Substitutions in a minibinder against a bacterial methyltransferase DNA-binding domain protein

The surface covered by the binder was mostly helical: a hydrophobic stretch of tryptophan, alanine, valine, leucine and isoleucine, bordered by polar side chains and accessible backbone. It belonged to a bacterial methylated-DNA-[protein]-cysteine S-methyltransferase DNA binding domain-containing protein.

The target sequence was: MTRYERASQIWAVLAWAARNRQTLTYRQVGKLIGVPTAGLGQLLEPIQSYCLTQNFPPLTILVVQQETGLPGSGFTGASAPEFARAQAEVFAKDWLEHGNPQPERLAAAVQQRPSNGPQGV

The starting minibinder, 71 residues long, was: MTEEERRQNYRAFLNVLKAFWRDGNLDAFERAIDFAPMFSDEDKAEFHAALAGDPEAQEELERRIRELEAQ

Co-folded model of the target and the binder:
């Protein structure tokens, strides 16, 4: 299973979390999809890039560190002062209306993202 | 939780199961059944039967997925 196929599966999980107005820890997401927690940031990066290129709320804001309740250092979808607003926008969006992005679309977004280089979320 | 909220939460989690089912991530499909409290014991049993290869259960799962996709 490719990085982008796993990212598309994680997208569906996060769309459900958004509907349920909840966050998930990195550990919870990794256990659910069957990948090590340490590798999860690389799987979240395509989702973050896709939301940026589509001008969507930053869906990966919902994946948080257990100790802090905040996204990891690789999250760039919102600044710290804007966190609550960005999260509220994620909860308000109808992600099912958009549907799950195909792996190809997630891969394309990584190639198009405006960044200083590869990062893990 | 309102009936509309329950229905939308159900649809959102069925979308998770669809993603795992269609990609063949069947271990994740099985783990997801226990993760989601919005499914009845009967629904969970039917999803487990589909995972075990019961053709009637698989047909019903595919029917629910098609309904989801048609909305």
């Amino acid at each position: 299973m490719t990085r982008y196929e796993r990212a598309s599966q994680i997208w569906a999980v996060l769309a459900w979390a958004a509907r349920n107005r909840q966050t998930l820890t990195y550990r919870q997401v990794g256990k659910l999809i069957g990948v090590p927690t340490a590798g999860l940031g690389q799987l979240l990066e395509p989702i973050q890039s896709y939301c940026l290129t589509q001008n969507f709320p930053p869906l990966t804001i919902l994946v948080v560190q257990q100790e802090t309740g905040l996204p990891g250092s690789g999250f760039t979808g919102a600044s710290a002062p804007e966190f609550a607003r960005a999260q509220a926008e994620v909860f308000a969006k109808d992600w099912l209306e958009h549907g799950n992005p195909q792996p190809e679309r997630l891969a394309a977004a990584v190639q198009q993202r405006p960044s200083n280089g590869p990062q893990g979320v | 939780m309102t009936e509309e909220e329950r229905r939308q939460n159900y649809r959102a989690f069925l979308n998770v199961l669809k993603a795992f089912w269609r990609d063949g991530n069947l271990d994740a499909f099985e783990r997801a059944i226990d993760f989601a409290p919005m499914f009845s014991d009967e629904d969970k049993a039917e999803f487990h039967a589909a995972l075990a290869g019961d053709p009637e259960a698989q047909e019903e799962l595919e029917r629910r997925i098609r309904e989801l996709e048609a909305q």

At the start, the binder's first helix lay across target A12, V13, W16 and R19, and its second helix met target L32 and I33. Near the turn between them, binder D23 and N25 hydrogen-bonded to target Q9. Each design was made from the incumbent, the best sequence up to that point, and compared with it. All structures and outcomes here were computed, and none was measured in an experiment.

Design 1. The substitution K to I at position 18 was predicted to be very damaging. In the first helix, the binder's lysine had only grazed target N100, and isoleucine kept no lasting contact with the target. So small a change in contacts did not explain the size of the loss.

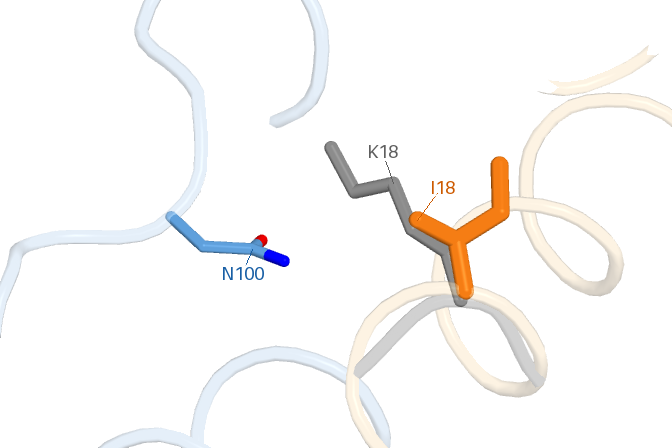
K to I at binder position 18 near target N100, with the old side chain in gray, the new one in orange and the target in blue. The close-ups each come from a single predicted structure, whose polar contacts are dashed; the text follows the consensus of the predictions, so the two can differ.

Design 2. With N to H at position 9 and R to Q at position 31, predicted affinity was far lower. Binder N9, in the first helix, had hydrogen-bonded to target W16 and N20. Binder R31, in the second, had hydrogen-bonded to the backbone of target K31 and L32 while resting against L32. The variant could not be placed reliably. Glutamine may have been too short to reach that backbone, but either substitution could have been responsible.

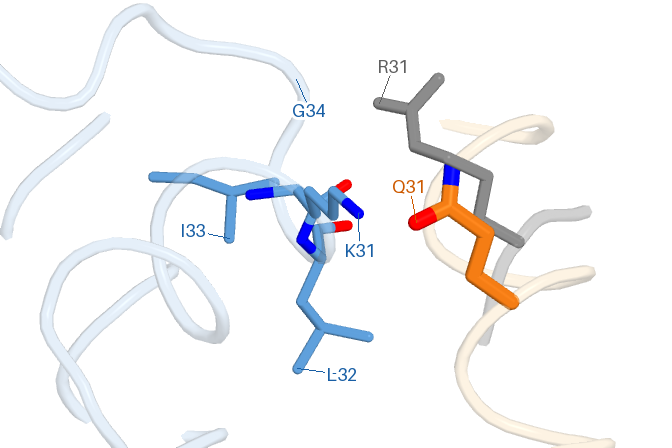
R to Q at binder position 31, with target K31, L32, I33 and G34.

Design 3. Pairing Q to D at position 8 with N to F at position 25 was expected to hurt badly. In the first helix, aspartate turned a packing contact with target R19 into a salt bridge. In the loop, phenylalanine lay against target M1 and Q9 but gave up asparagine's hydrogen bonds to target Q9 and the I33 backbone. Binder N9 and F35 also gained packing against target N20 and L32, respectively. The lost hydrogen bonds plausibly outweighed these gains, although the aspartate could not be cleared of blame.

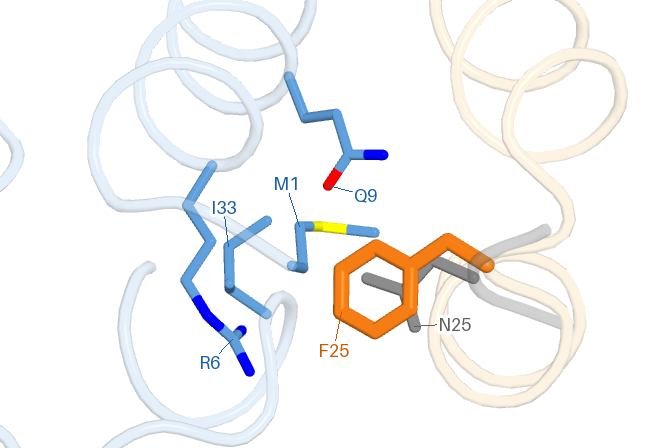
N to F at binder position 25, with target M1, R6, Q9 and I33.

Design 4. Q to H at position 8 and R to H at position 31 together lowered predicted affinity sharply. The glutamine had leaned on target R19, and the arginine had reached the backbone of target K31 and L32. No dependable arrangement emerged with the histidines. Suspicion again fell on the loss of arginine's long, hydrogen-donating side chain, though again it had not changed alone.

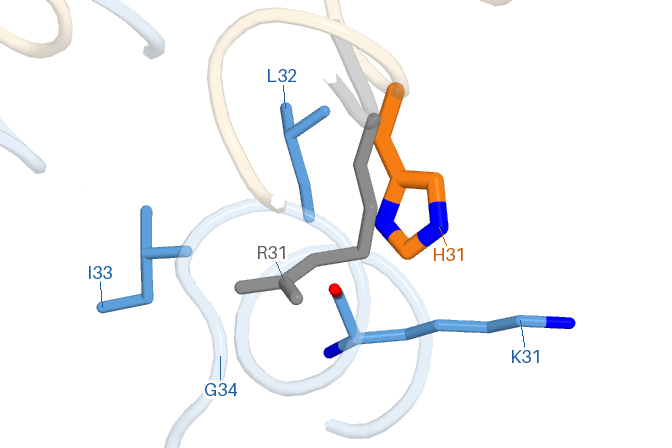
R to H at binder position 31, with target K31, L32, I33 and G34.

Design 5. A to I at position 12 was predicted to be severely damaging. The binder's alanine, in the first helix, had nestled against target W16 and R19, and with isoleucine the binding geometry became uncertain. A methyl group lets a helix approach its partner closely, so the larger, branched side chain probably lacked room.

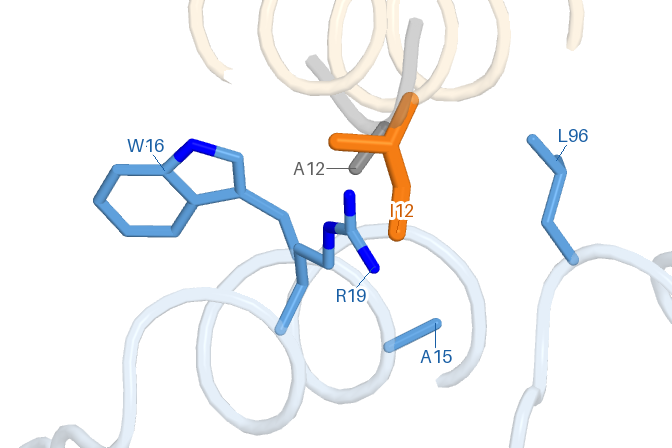
A to I at binder position 12, with target A15, W16, R19 and L96.

Design 6. Predicted affinity fell steeply with A to L at position 28. This alanine in the binder's second helix had sat against target I33, whereas the leucine variant had no trustworthy placement. Leucine and isoleucine are chemically compatible, which suggested that the difficulty was size.

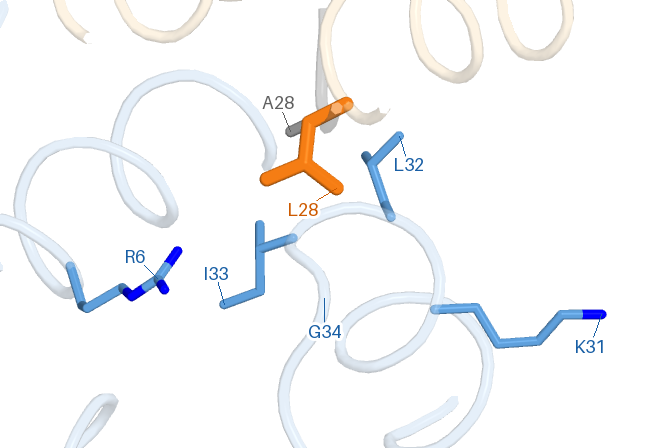
A to L at binder position 28, with target R6, K31, L32, I33 and G34.

Design 7. A to L at position 19 was expected to hurt a great deal. From the first helix, alanine had only brushed target Q9, A12 and N100, while leucine pressed against them all. More contact therefore did not mean a better design. Leucine may have crowded the site or covered polar groups that it could not hydrogen-bond to.

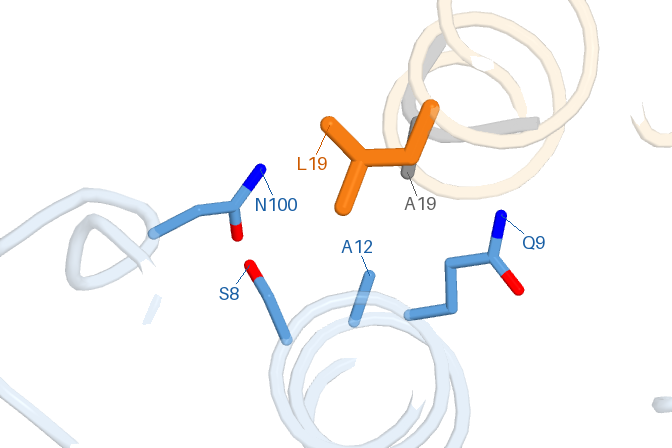
A to L at binder position 19, with target S8, Q9, A12 and N100.

Design 8. For N to R at position 25, predicted affinity was lower, though by less than in the preceding designs. Arginine preserved the loop's contact with target M1 and its hydrogen bonds to target Q9 and the I33 backbone, and binder F35 picked up target L24. However, the new positive charge sat close to target R6, making repulsion a likely cause of the decline.

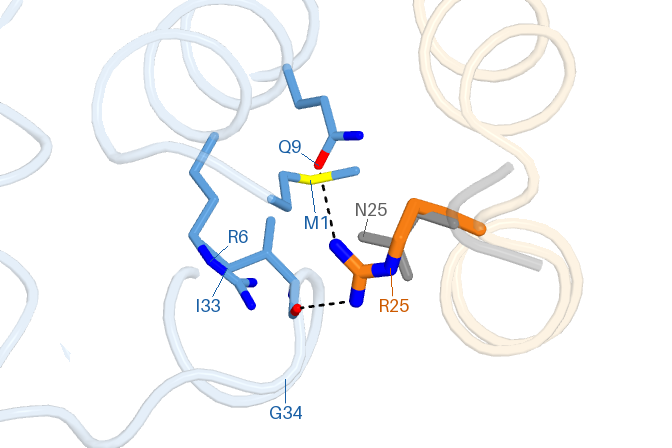
N to R at binder position 25, with target M1, R6, Q9, I33 and G34.

Design 9. The combination of V to W at position 16 and F to M at position 20 was predicted to be highly damaging. Both positions lay in the first helix, where valine had met target A12 and V13, and phenylalanine had met target Q9 and I33. The new contacts could not be assigned with confidence. Tryptophan might have been too bulky, or methionine a poor replacement for the flat ring, and this design could not separate those possibilities.

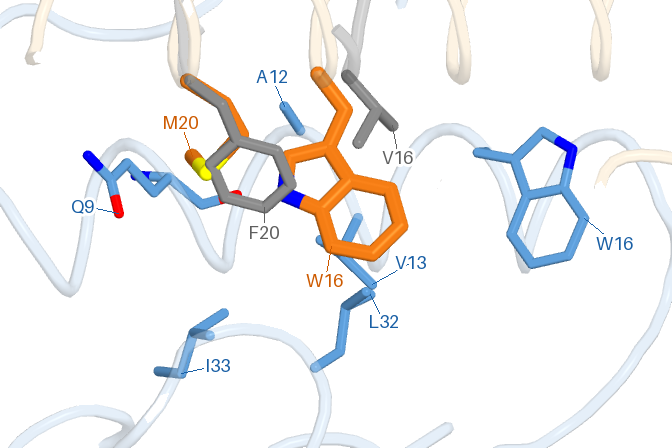
V to W at binder position 16 and F to M at position 20, overlaid on the earlier design's pose, with target Q9, A12, V13, W16, L32 and I33.

Design 10. F to Y at position 20, together with F to R at position 35, gave a much lower predicted affinity. Binder F20 had covered target Q9 and I33, and binder F35, in the second helix, had touched target W16. The variant's position on the target was unresolved. Both substitutions brought polar groups to largely hydrophobic contacts, where shedding water could have been costly.

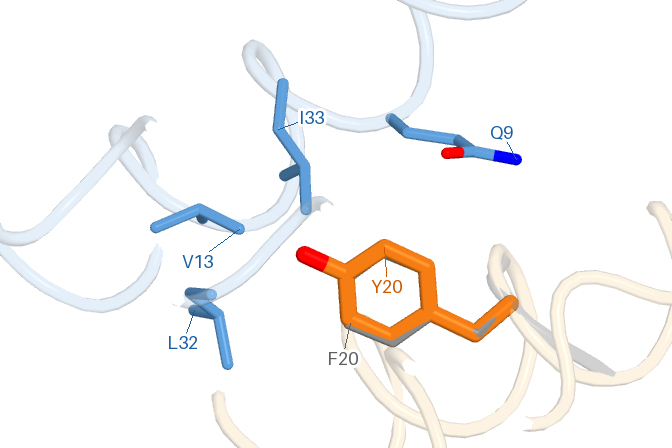
F to Y at binder position 20, overlaid on the earlier design's pose, with target Q9, V13, L32 and I33.

Design 11. Q to D at position 8 and A to V at position 12 were jointly expected to hurt considerably. Aspartate again formed a salt bridge with target R19, and valine kept alanine's contacts with target W16 and R19 while adding L96. The contacts alone did not account for the result. Crowding at binder position 12 would have fitted design 5, but the aspartate had also now appeared in two poor designs.

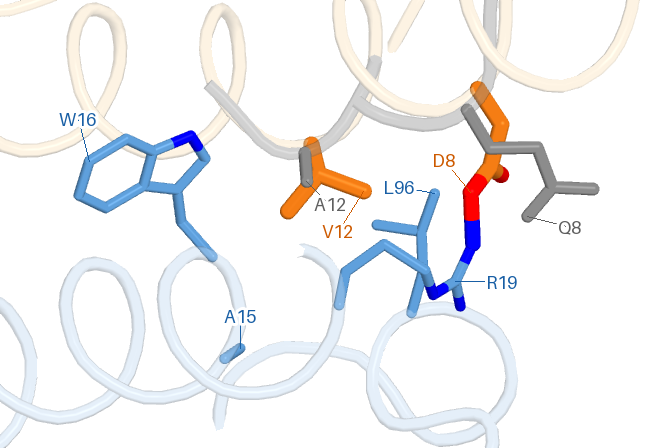
A to V at binder position 12 and Q to D at position 8, with target A15, W16, R19 and L96.

Design 12. Predicted affinity was far lower after A to T at position 32 and F to W at position 35, both in the second helix. Threonine, like alanine, hardly reached target L32. Tryptophan retained the contact with target W16 and added L32, while binder M38 lost touch with W16. The larger ring may have disturbed its neighbors, or threonine, a poorer helix former, may have unsettled the helix.

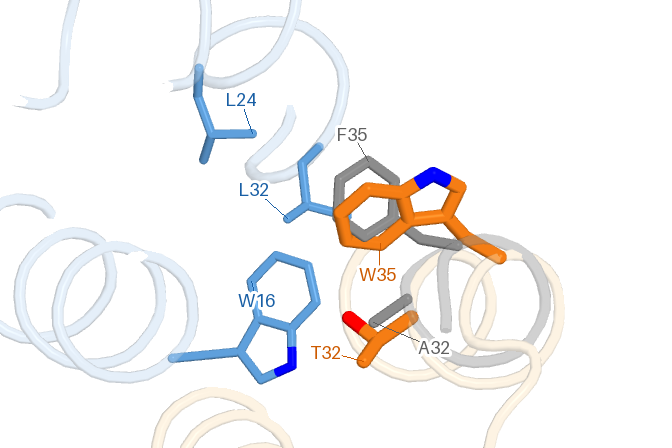
F to W at binder position 35 and A to T at position 32, with target W16, L24 and L32.

Design 13. F to I at position 13 with A to H at position 19 was predicted to be strongly damaging. Isoleucine still lay against target W16, and histidine pressed on target A12 and N100, which alanine had only skimmed. Elsewhere, binder N15 lost its hydrogen bond to target N100, and target W16 lost its hydrogen bond with binder N9 and its contact with binder M38. Like leucine, histidine may have intruded on N100, though its effect was not isolated. The starting sequence remained the incumbent.

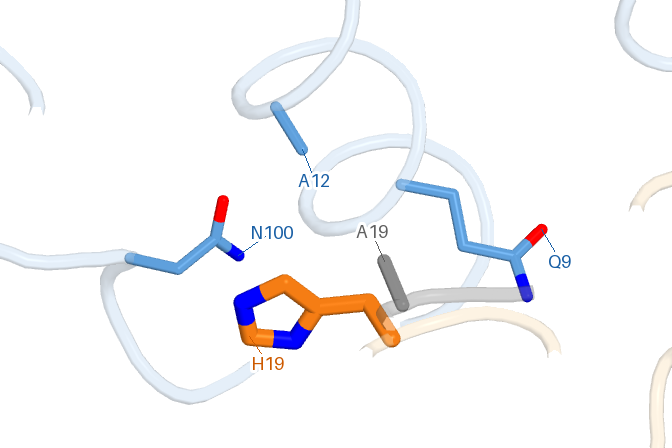
A to H at binder position 19, with target Q9, A12 and N100.

Design 14. A to V at position 19 with A to L at position 36 was predicted to be advantageous. Valine made real contact with target Q9 and A12 without pressing on N100 as leucine and histidine had. At loop position 36, where alanine had made no stable contact, leucine reached target W16. Meanwhile W16 lost its hydrogen bond with binder N9 and its packing with binder F35 and M38. A snugger fit at either site could have explained the gain, and both substitutions were carried into the new incumbent.

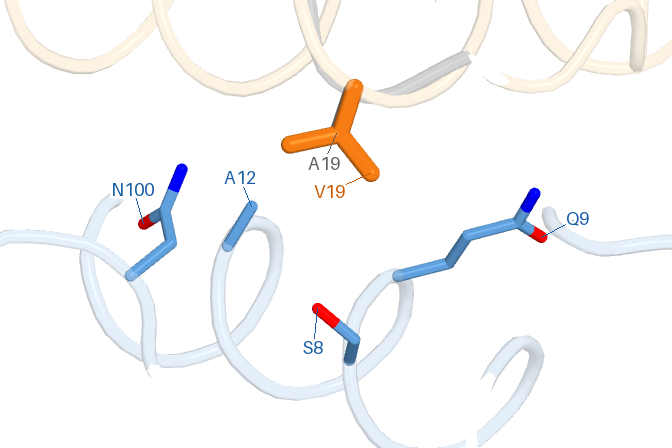
A to V at binder position 19, with target S8, Q9, A12 and N100.

Design 15. V to I at position 16 and R to K at position 31 left predicted affinity far below the incumbent's. Binder V16 had fitted against target A12, V13 and W16, and binder R31 had still held the backbone of target K31 and L32. The variant yielded no reliable complex and was not kept. Even these conservative substitutions could have mattered, since isoleucine needs extra room and lysine lacks arginine's broad, planar array of hydrogen-bond donors.

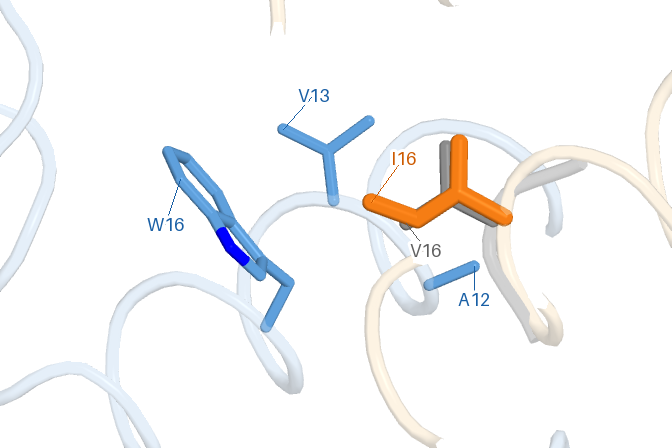
V to I at binder position 16, with target A12, V13 and W16.

Design 16. F to A at position 13 was expected to help. The phenylalanine had rested on target W16 from the first helix, and alanine scarcely reached it, but binder F35 regained its contact with W16. Removing one ring may have let the remaining side chains settle better around the tryptophan. This substitution was kept.

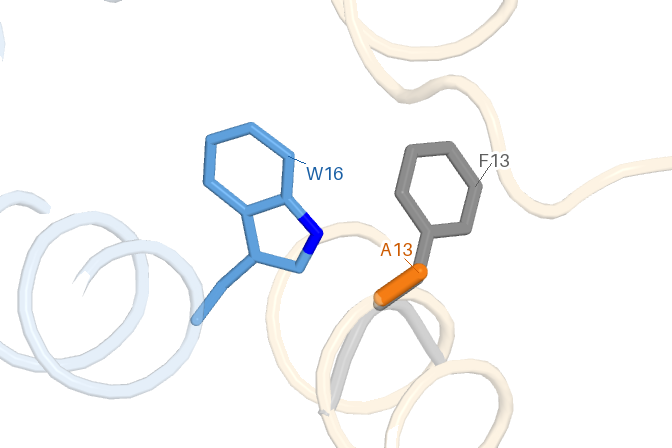
F to A at binder position 13, with target W16.

Design 16 was the best overall, with a predicted affinity far higher than the start's and a confidently modelled interface. It carried F to A at position 13, A to V at position 19 and A to L at position 36.

Its sequence was: MTEEERRQNYRAALNVLKVFWRDGNLDAFERAIDFLPMFSDEDKAEFHAALAGDPEAQEELERRIRELEAQ

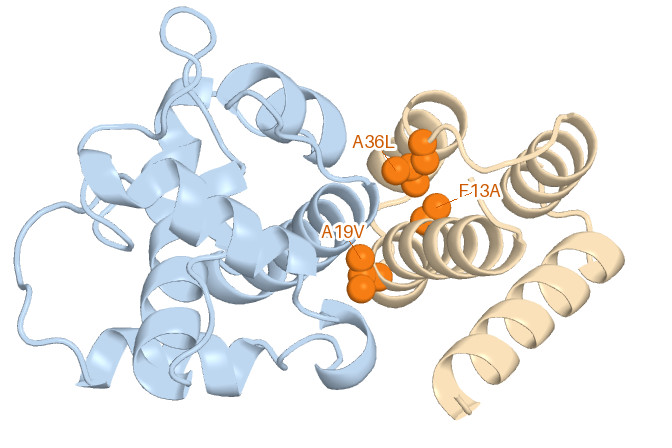
The whole final complex, with the target in pale blue, the binder in pale orange and the side chains that differ from the start as orange spheres.

The predictions favored a closely fitted hydrophobic center. This meant small residues at binder position 12, against target W16 and R19, and at position 28, against target I33. Valines at binder positions 16 and 19 surrounded target A12, and phenylalanine at position 20 spanned target Q9, L32 and I33. Target W16 was best served by binder F35, L36 and P37, with alanine at position 13, although that alanine was tried only after V19 and L36 had arrived together.

Around this center, the predictions favored keeping hydrogen bonds from binder N15 to target N100, from binder D23 and N25 to target Q9, and from binder N25 and R31 to the target backbone between K31 and I33. The clearest things to avoid on the binder were bulky residues at positions 12 and 28, leucine at 19, a positive charge at 25 beside target R6 and, for reasons the contacts did not reveal, isoleucine at 18. Paired substitutions also argued, less directly, against enlarging binder V16, adding polarity at F20 or F35, or replacing Q8 or R31.